User: My target is a phage head morphogenesis domain-containing protein, possibly just one domain of it: MAKKEIDSASIHANRMAKLNSASSSYGCRTLFMHLSALRPDTRTSHAARHGKLFTADQVREWYARDGNSEGCRCSLVEVLVDEQGVPLAPMLVERARQTFEKMKAKGLGDWTREL

My starting nanobody is: QVQLQESGGGLVQAGGSLRLSCAASRSISAFYSMNWYRQPPGMQRELVATIFLSGRTNYADSVKGRFTISRDRARNTVYLQMNSLKPEDTGVYYCNAKRGLYGDTPDINYWGQGTQVTVSS

The two are predicted to dock like this:
Amino acid sequence: MAKKEIDSASIHANRMAKLNSASSSYGCRTLFMHLSALRPDTRTSHAARHGKLFTADQVREWYARDGNSEGCRCSLVEVLVDEQGVPLAPMLVERARQTFEKMKAKGLGDWTREL
Amino acid sequence: QVQLQESGGGLVQAGGSLRLSCAASRSISAFYSMNWYRQPPGMQRELVATIFLSGRTNYADSVKGRFTISRDRARNTVYLQMNSLKPEDTGVYYCNAKRGLYGDTPDINYWGQGTQVTVSS
Repeated sequence: MAKKEIDSASIHANRMAKLNSASSSYGCRTLFMHLSALRPDTRTSHAARHGKLFTADQVREWYARDGNSEGCRCSLVEVLVDEQGVPLAPMLVERARQTFEKMKAKGLGDWTREL
Repeated sequence: QVQLQESGGGLVQAGGSLRLSCAASRSISAFYSMNWYRQPPGMQRELVATIFLSGRTNYADSVKGRFTISRDRARNTVYLQMNSLKPEDTGVYYCNAKRGLYGDTPDINYWGQGTQVTVSS
């Protein structure tokens, strides 16, 4: 069994633990920002999620299907939002969206052409 | 459904100033960014300036220090103040608004009709 395959399973386990620790309070709730590696070999469906916000259930459902957890090195960032879903500190989301556009413009993978 | 209307374009001499406005048909807080693009004669449309939901701004290198993007949330309007204009700034200027932060929804771009800016030498 290759070390990368074991590392992927550890990454997924850490991802799931983060979802289980999420909480809400004081009219705030947590969404999860998906961060993909945005490398030339990043799967298009994983790159498409970079900088977007998901509920814990949406993350669980997505990783449970289509082999999305297999070989995935993507991470989740907790983002506090208000009752309307607007990020309280939006800079992390803004930076992620800018990084997506920058990496797409480089044209170095199938996902940059498919999206 | 979402309409963006630009205004404020026109003819101006080099070194002059113009202020473009973009009125949105709904709250501009619904968009994670609002943008100004321009299309010079015979060239591709290019990004000029961005204002994010947070109020942070970003500019193309060719306009830094000369152009300022701003907004008025009460009027649902975004502005582009253009100072020290050059003939190279000539083109059609377009307002753009972006949605699609949540879930697996597609990115959505709304565009205005454009306003002509002509800078004479």

What site does it face?

Advisor: With each chain numbered sequentially, rather than by antibody convention, CDR3 runs along the target strand carrying Lys52 and Leu53. CDR1 and CDR2 face a helical stretch that includes target Pro90, Glu94 and Arg97. All structures and outcomes here are computed predictions, untested by experiment.

User: Does the mutation T105I leave the target bound more firmly than the starting design does?

Advisor: No, less firmly, by prediction. Either CDR3 residue hydrogen-bonds through its backbone to target Lys52. Elsewhere, binder Arg56 loses its salt bridge to target Glu94, which may explain the decline. The starting design remains the incumbent.

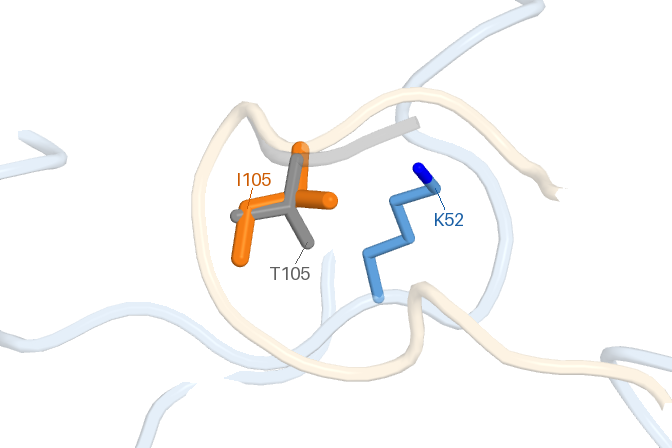
T105I beside target Lys52, with the old side chain gray, the new one orange and target residues blue. These views use one predicted model apiece and draw its polar contacts as dashes; the text counts only contacts that most of the models share.

User: How would you classify L53N for affinity: enhancing, neutral or detrimental?

Advisor: Enhancing, in the model, so it is carried forward. This CDR2 leucine only grazes target Val86 and Glu94, and asparagine makes no lasting contact. The benefit may be indirect: binder Asn58 gains packing and a hydrogen bond with target Gln98, and binder Lys98 pairs with target Glu101, although binder Ser54 loses its backbone bond to target Glu94.

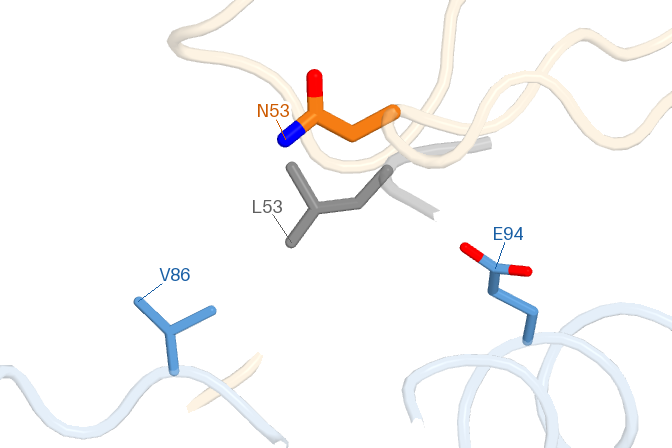
L53N with target Val86 and Glu94.

User: Could K98F weaken the interaction?

Advisor: Yes, it is predicted to weaken it greatly. Phenylalanine cannot replace this CDR3 lysine's salt bridge to target Glu101. That loss is a plausible cause, but the candidate has no reliable pose to inspect. Lysine stays.

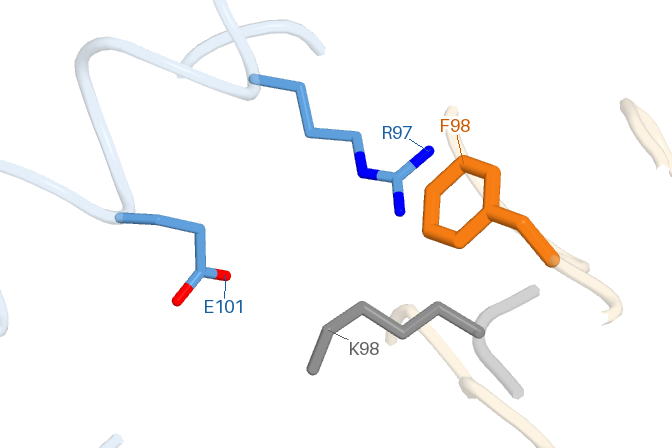
K98F with target Arg97 and Glu101.

User: What is your verdict on D107Y: a help, a hindrance or neither?

Advisor: A major hindrance to predicted binding. This CDR3 aspartate forms salt bridges with target Lys52 and Arg97, a positive patch that probably suits neutral tyrosine poorly. Where the mutant sits is uncertain, and the incumbent stands.

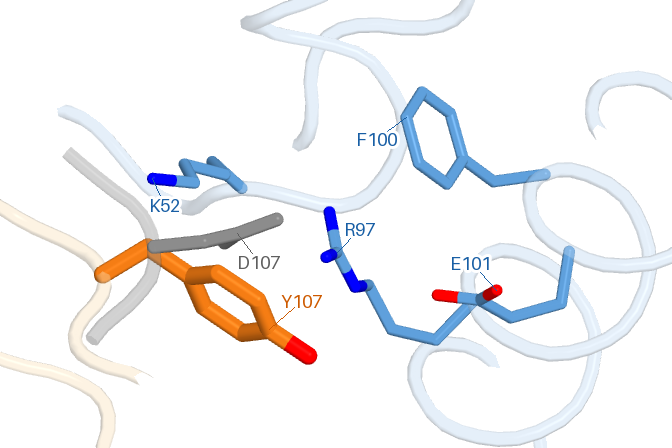
D107Y laid onto the earlier design's pose, with target Lys52, Arg97, Phe100 and Glu101.

User: Does Y32K help or hurt?

Advisor: It hurts modelled binding badly. The CDR1 tyrosine rests against target Arg97 and hydrogen-bonds to it. Lysine might be repelled by that arginine, though the candidate cannot be placed with confidence. Tyrosine stays.

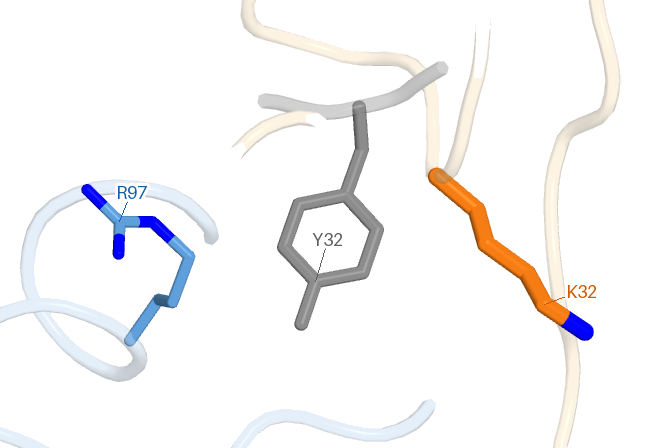
Y32K with target Arg97.

User: Does G100W weaken binding?

Advisor: No, it is expected to strengthen it. Glycine at this CDR3 position offers a backbone hydrogen bond to target Lys52, whereas tryptophan lies against target Pro87, Pro90, Val93 and Glu94. Covering this largely nonpolar patch probably helps. Other contacts shift too: binder Asn53 engages target Pro90 and Glu94, while binder Asn58 leaves target Gln98. The incumbent is now L53N+G100W.

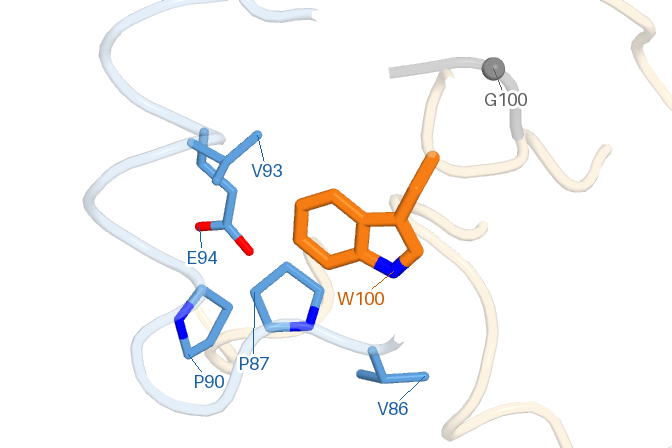
G100W, with the old binder laid onto the new pose, near target Pro87, Pro90, Val93 and Glu94.

User: Does D104E hold the target more firmly than the incumbent does?

Advisor: No, far less firmly in the prediction, so it is dropped. The longer CDR3 side chain keeps the salt bridge to target Arg49 and adds one to target Arg65, while binder Asp107 gains one to target Arg97. These contacts do not explain the decline.

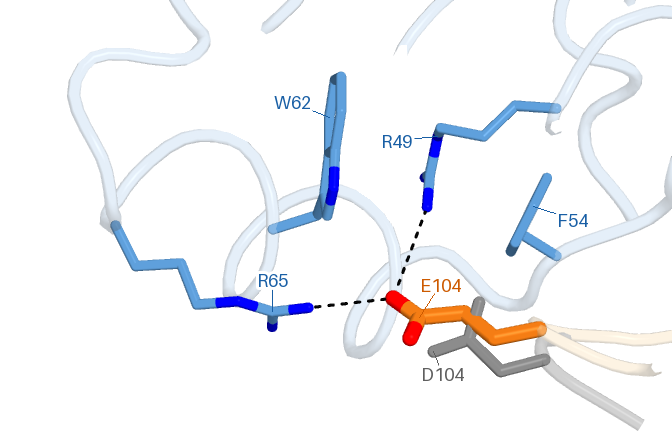
D104E with target Arg49, Phe54, Trp62 and Arg65.

User: Is S54R enhancing, neutral or detrimental?

Advisor: Strongly detrimental to computed affinity. The CDR2 serine touches target Met91 and bonds to target Glu94 through both backbone and hydroxyl. Arginine keeps the backbone bond and spreads across target Pro90, Met91 and Glu94, but the hydroxyl bond disappears, as does binder Asn53's backbone bond to that glutamate. Extra packing apparently cannot compensate, and serine stays.

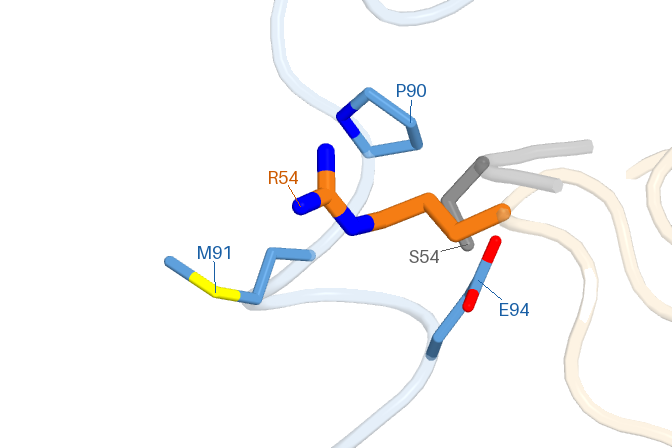
S54R with target Pro90, Met91 and Glu94.

User: Could S54K weaken the interaction?

Advisor: Yes, the model has it much weaker, so the incumbent holds. Lysine touches target Pro90 and keeps only the backbone bond to target Glu94, while binder Arg56 slips off target Met91. Both substitutions suggest that a small hydroxyl fits here better than a long, positive side chain, despite the nearby glutamate.

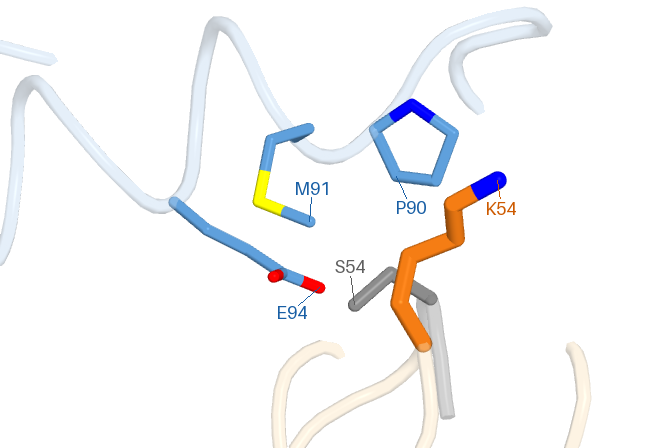
S54K with target Pro90, Met91 and Glu94.

User: Is Y102W a help, a hindrance or neither?

Advisor: A predicted hindrance, so it is not kept. Tryptophan preserves this CDR3 tyrosine's contacts with target Leu53 and Gly85, including the hydrogen bond to the glycine's backbone, but loses target Leu31. Binder Trp100 also loses touch with target Glu94. Tyrosine's shape seems the better fit.

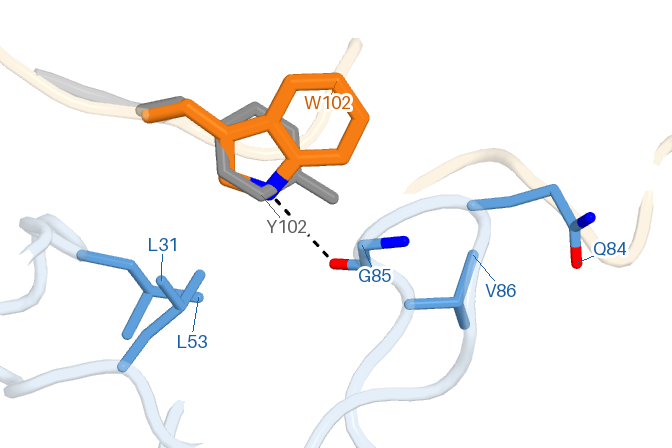
Y102W with target Leu31, Leu53 and Gly85.

User: Does W100K help or hurt?

Advisor: It hurts severely, according to the model. A flexible, charged lysine is probably a poor substitute for the ring covering target Pro87, Pro90 and Val93, although no trustworthy pose emerges to show this. Tryptophan stays.

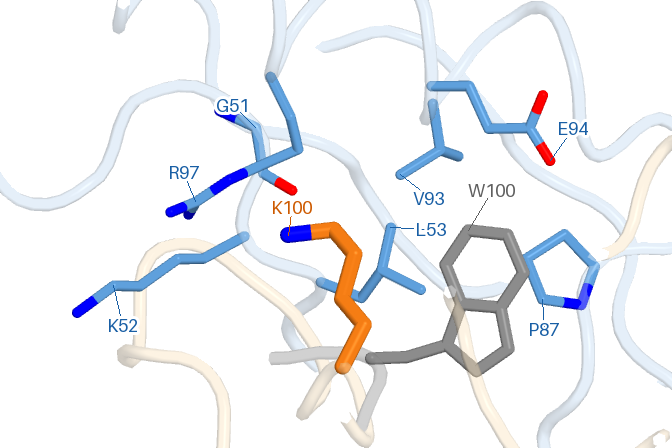
W100K laid onto the earlier design's pose, near target Lys52, Pro87, Val93, Glu94 and Arg97.

User: Does R56G weaken binding?

Advisor: No, predicted binding looks about the same. The CDR2 arginine leans on target Met91, while glycine makes no consistent contact, so that packing appears dispensable. Without a clear gain, the incumbent keeps arginine.

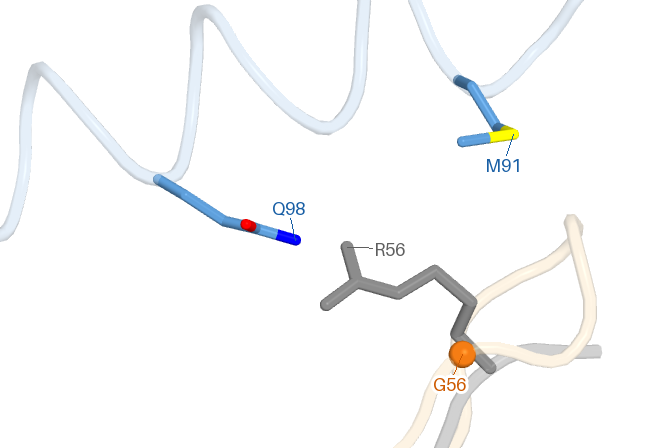
R56G with target Met91 and Gln98.

User: Does L101W leave the target more firmly bound?

Advisor: Yes, more firmly as modelled, and it joins the incumbent. Both CDR3 residues lie against target Lys52 and Arg97 and bond backbone to backbone with target Leu53. Binder Trp100 loses contact with target Glu94. The contacts alone do not explain the gain, though an aromatic ring may suit those positive side chains through cation–π attraction.

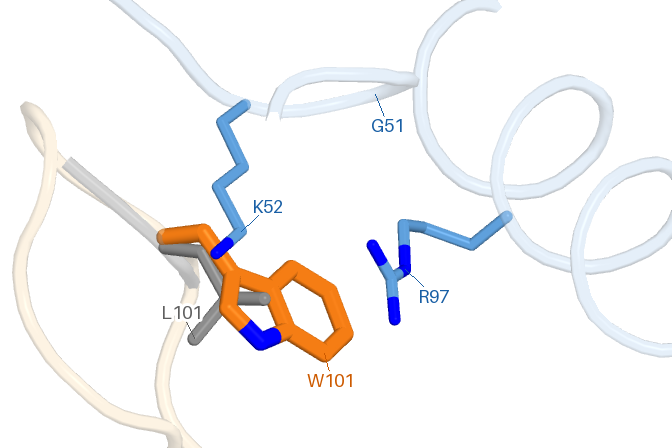
L101W with target Gly51, Lys52 and Arg97.

User: How would you classify W100S: enhancing, neutral or detrimental?

Advisor: Detrimental to predicted affinity, so the incumbent stands. Serine makes a backbone hydrogen bond to target Arg97, and binder Trp101 takes over the vacated patch of target Pro87, Pro90 and Val93. In doing so it leaves target Lys52 and Arg97, while binder Asp104 loses its salt bridge to target Arg49. One tryptophan apparently cannot cover both surfaces.

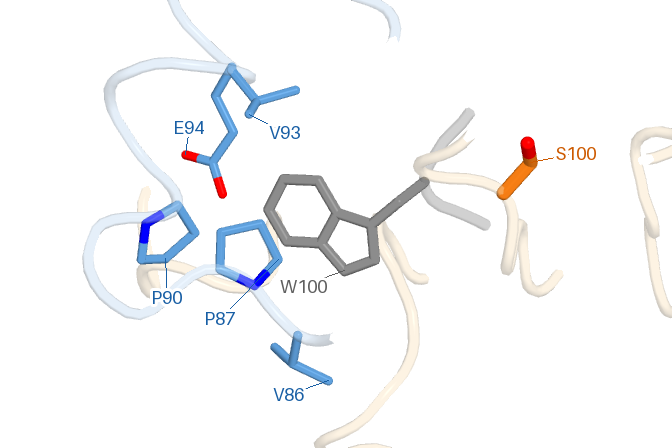
W100S with target Pro87, Pro90, Val93 and Glu94.

User: Could Y32L weaken the interaction?

Advisor: Yes, a large loss is expected, so tyrosine stays. Leucine touches target Glu94 and Arg97 just as tyrosine does. Despite some added packing elsewhere, binder Ser54 loses target Met91, and binder Arg56 approaches the like-charged target Arg95. Together with Y32K, this suggests that the aromatic side chain matters.

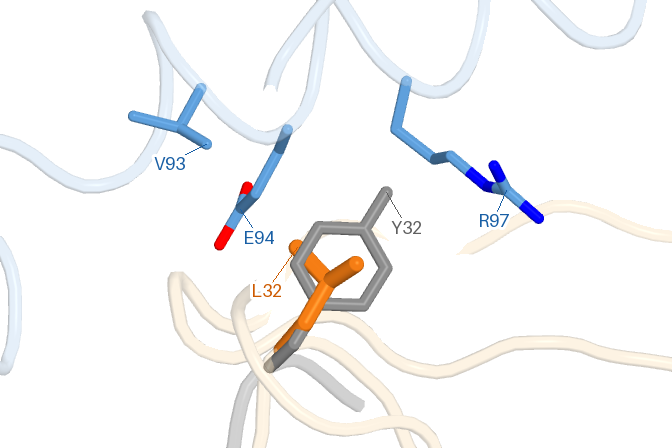
Y32L with target Val93, Glu94 and Arg97.

User: What is your verdict on G103Y?

Advisor: A serious hindrance to computed binding, so it is dropped. Tyrosine retains this CDR3 glycine's backbone bond to target Leu53 and adds contact with target Phe54 and Gln58. However, binder Asp104 loses its salt bridge to target Arg49, and binder Arg56 its hydrogen bond to target Gln98. The loop may need glycine's small size or flexibility.

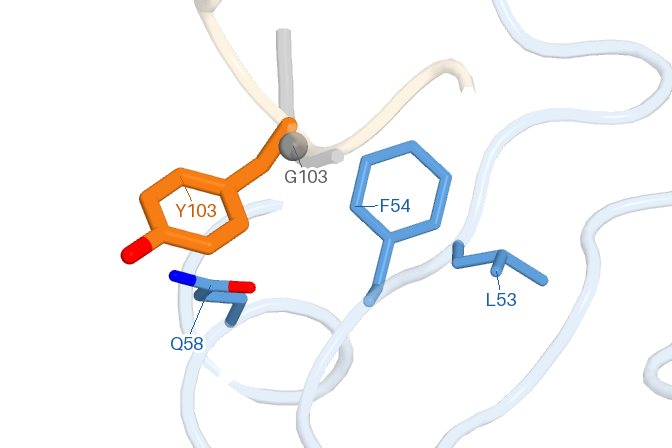
G103Y with target Leu53, Phe54 and Gln58.

User: Which candidate is best overall?

Advisor: L53N+G100W+L101W, which has a confidently modelled interface and is predicted to bind far better than the start: QVQLQESGGGLVQAGGSLRLSCAASRSISAFYSMNWYRQPPGMQRELVATIFNSGRTNYADSVKGRFTISRDRARNTVYLQMNSLKPEDTGVYYCNAKRWWYGDTPDINYWGQGTQVTVSS

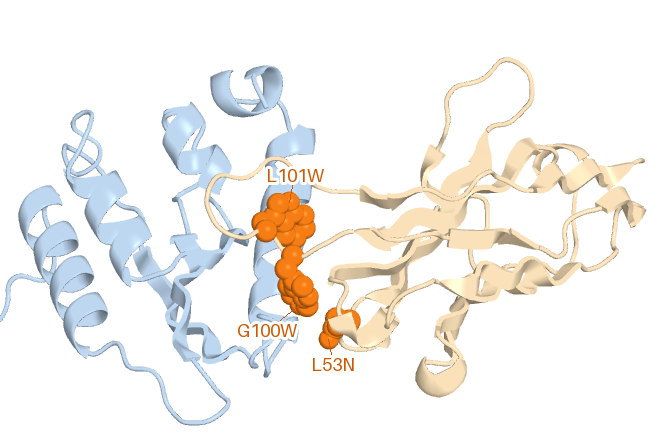
The final complex, with the target pale blue, the binder pale orange and the mutated side chains as orange spheres.

User: What does this target want from a binder?

Advisor: The predictions favor an aromatic run in CDR3: Trp100 over target Pro87, Pro90 and Val93, Trp101 against target Lys52 and Arg97, and Tyr102 by target Leu31, Leu53 and Gly85. They also favor keeping binder Gly103 against the target strand, binder Asp104 paired with target Arg49, and the charges of binder Lys98 and Asp107, although those two show no steady target contact in the final complex.

Along the helix, they favor aromatic binder Tyr32 against target Arg97 and the small hydroxyl of binder Ser54 at target Glu94. Asparagine is preferred to leucine at binder position 53, while position 56 tolerates glycine.

They disfavor lysine at binder positions 32 and 100, long positive side chains at 54, and extra size at 102 through 104, even when it brings new contacts.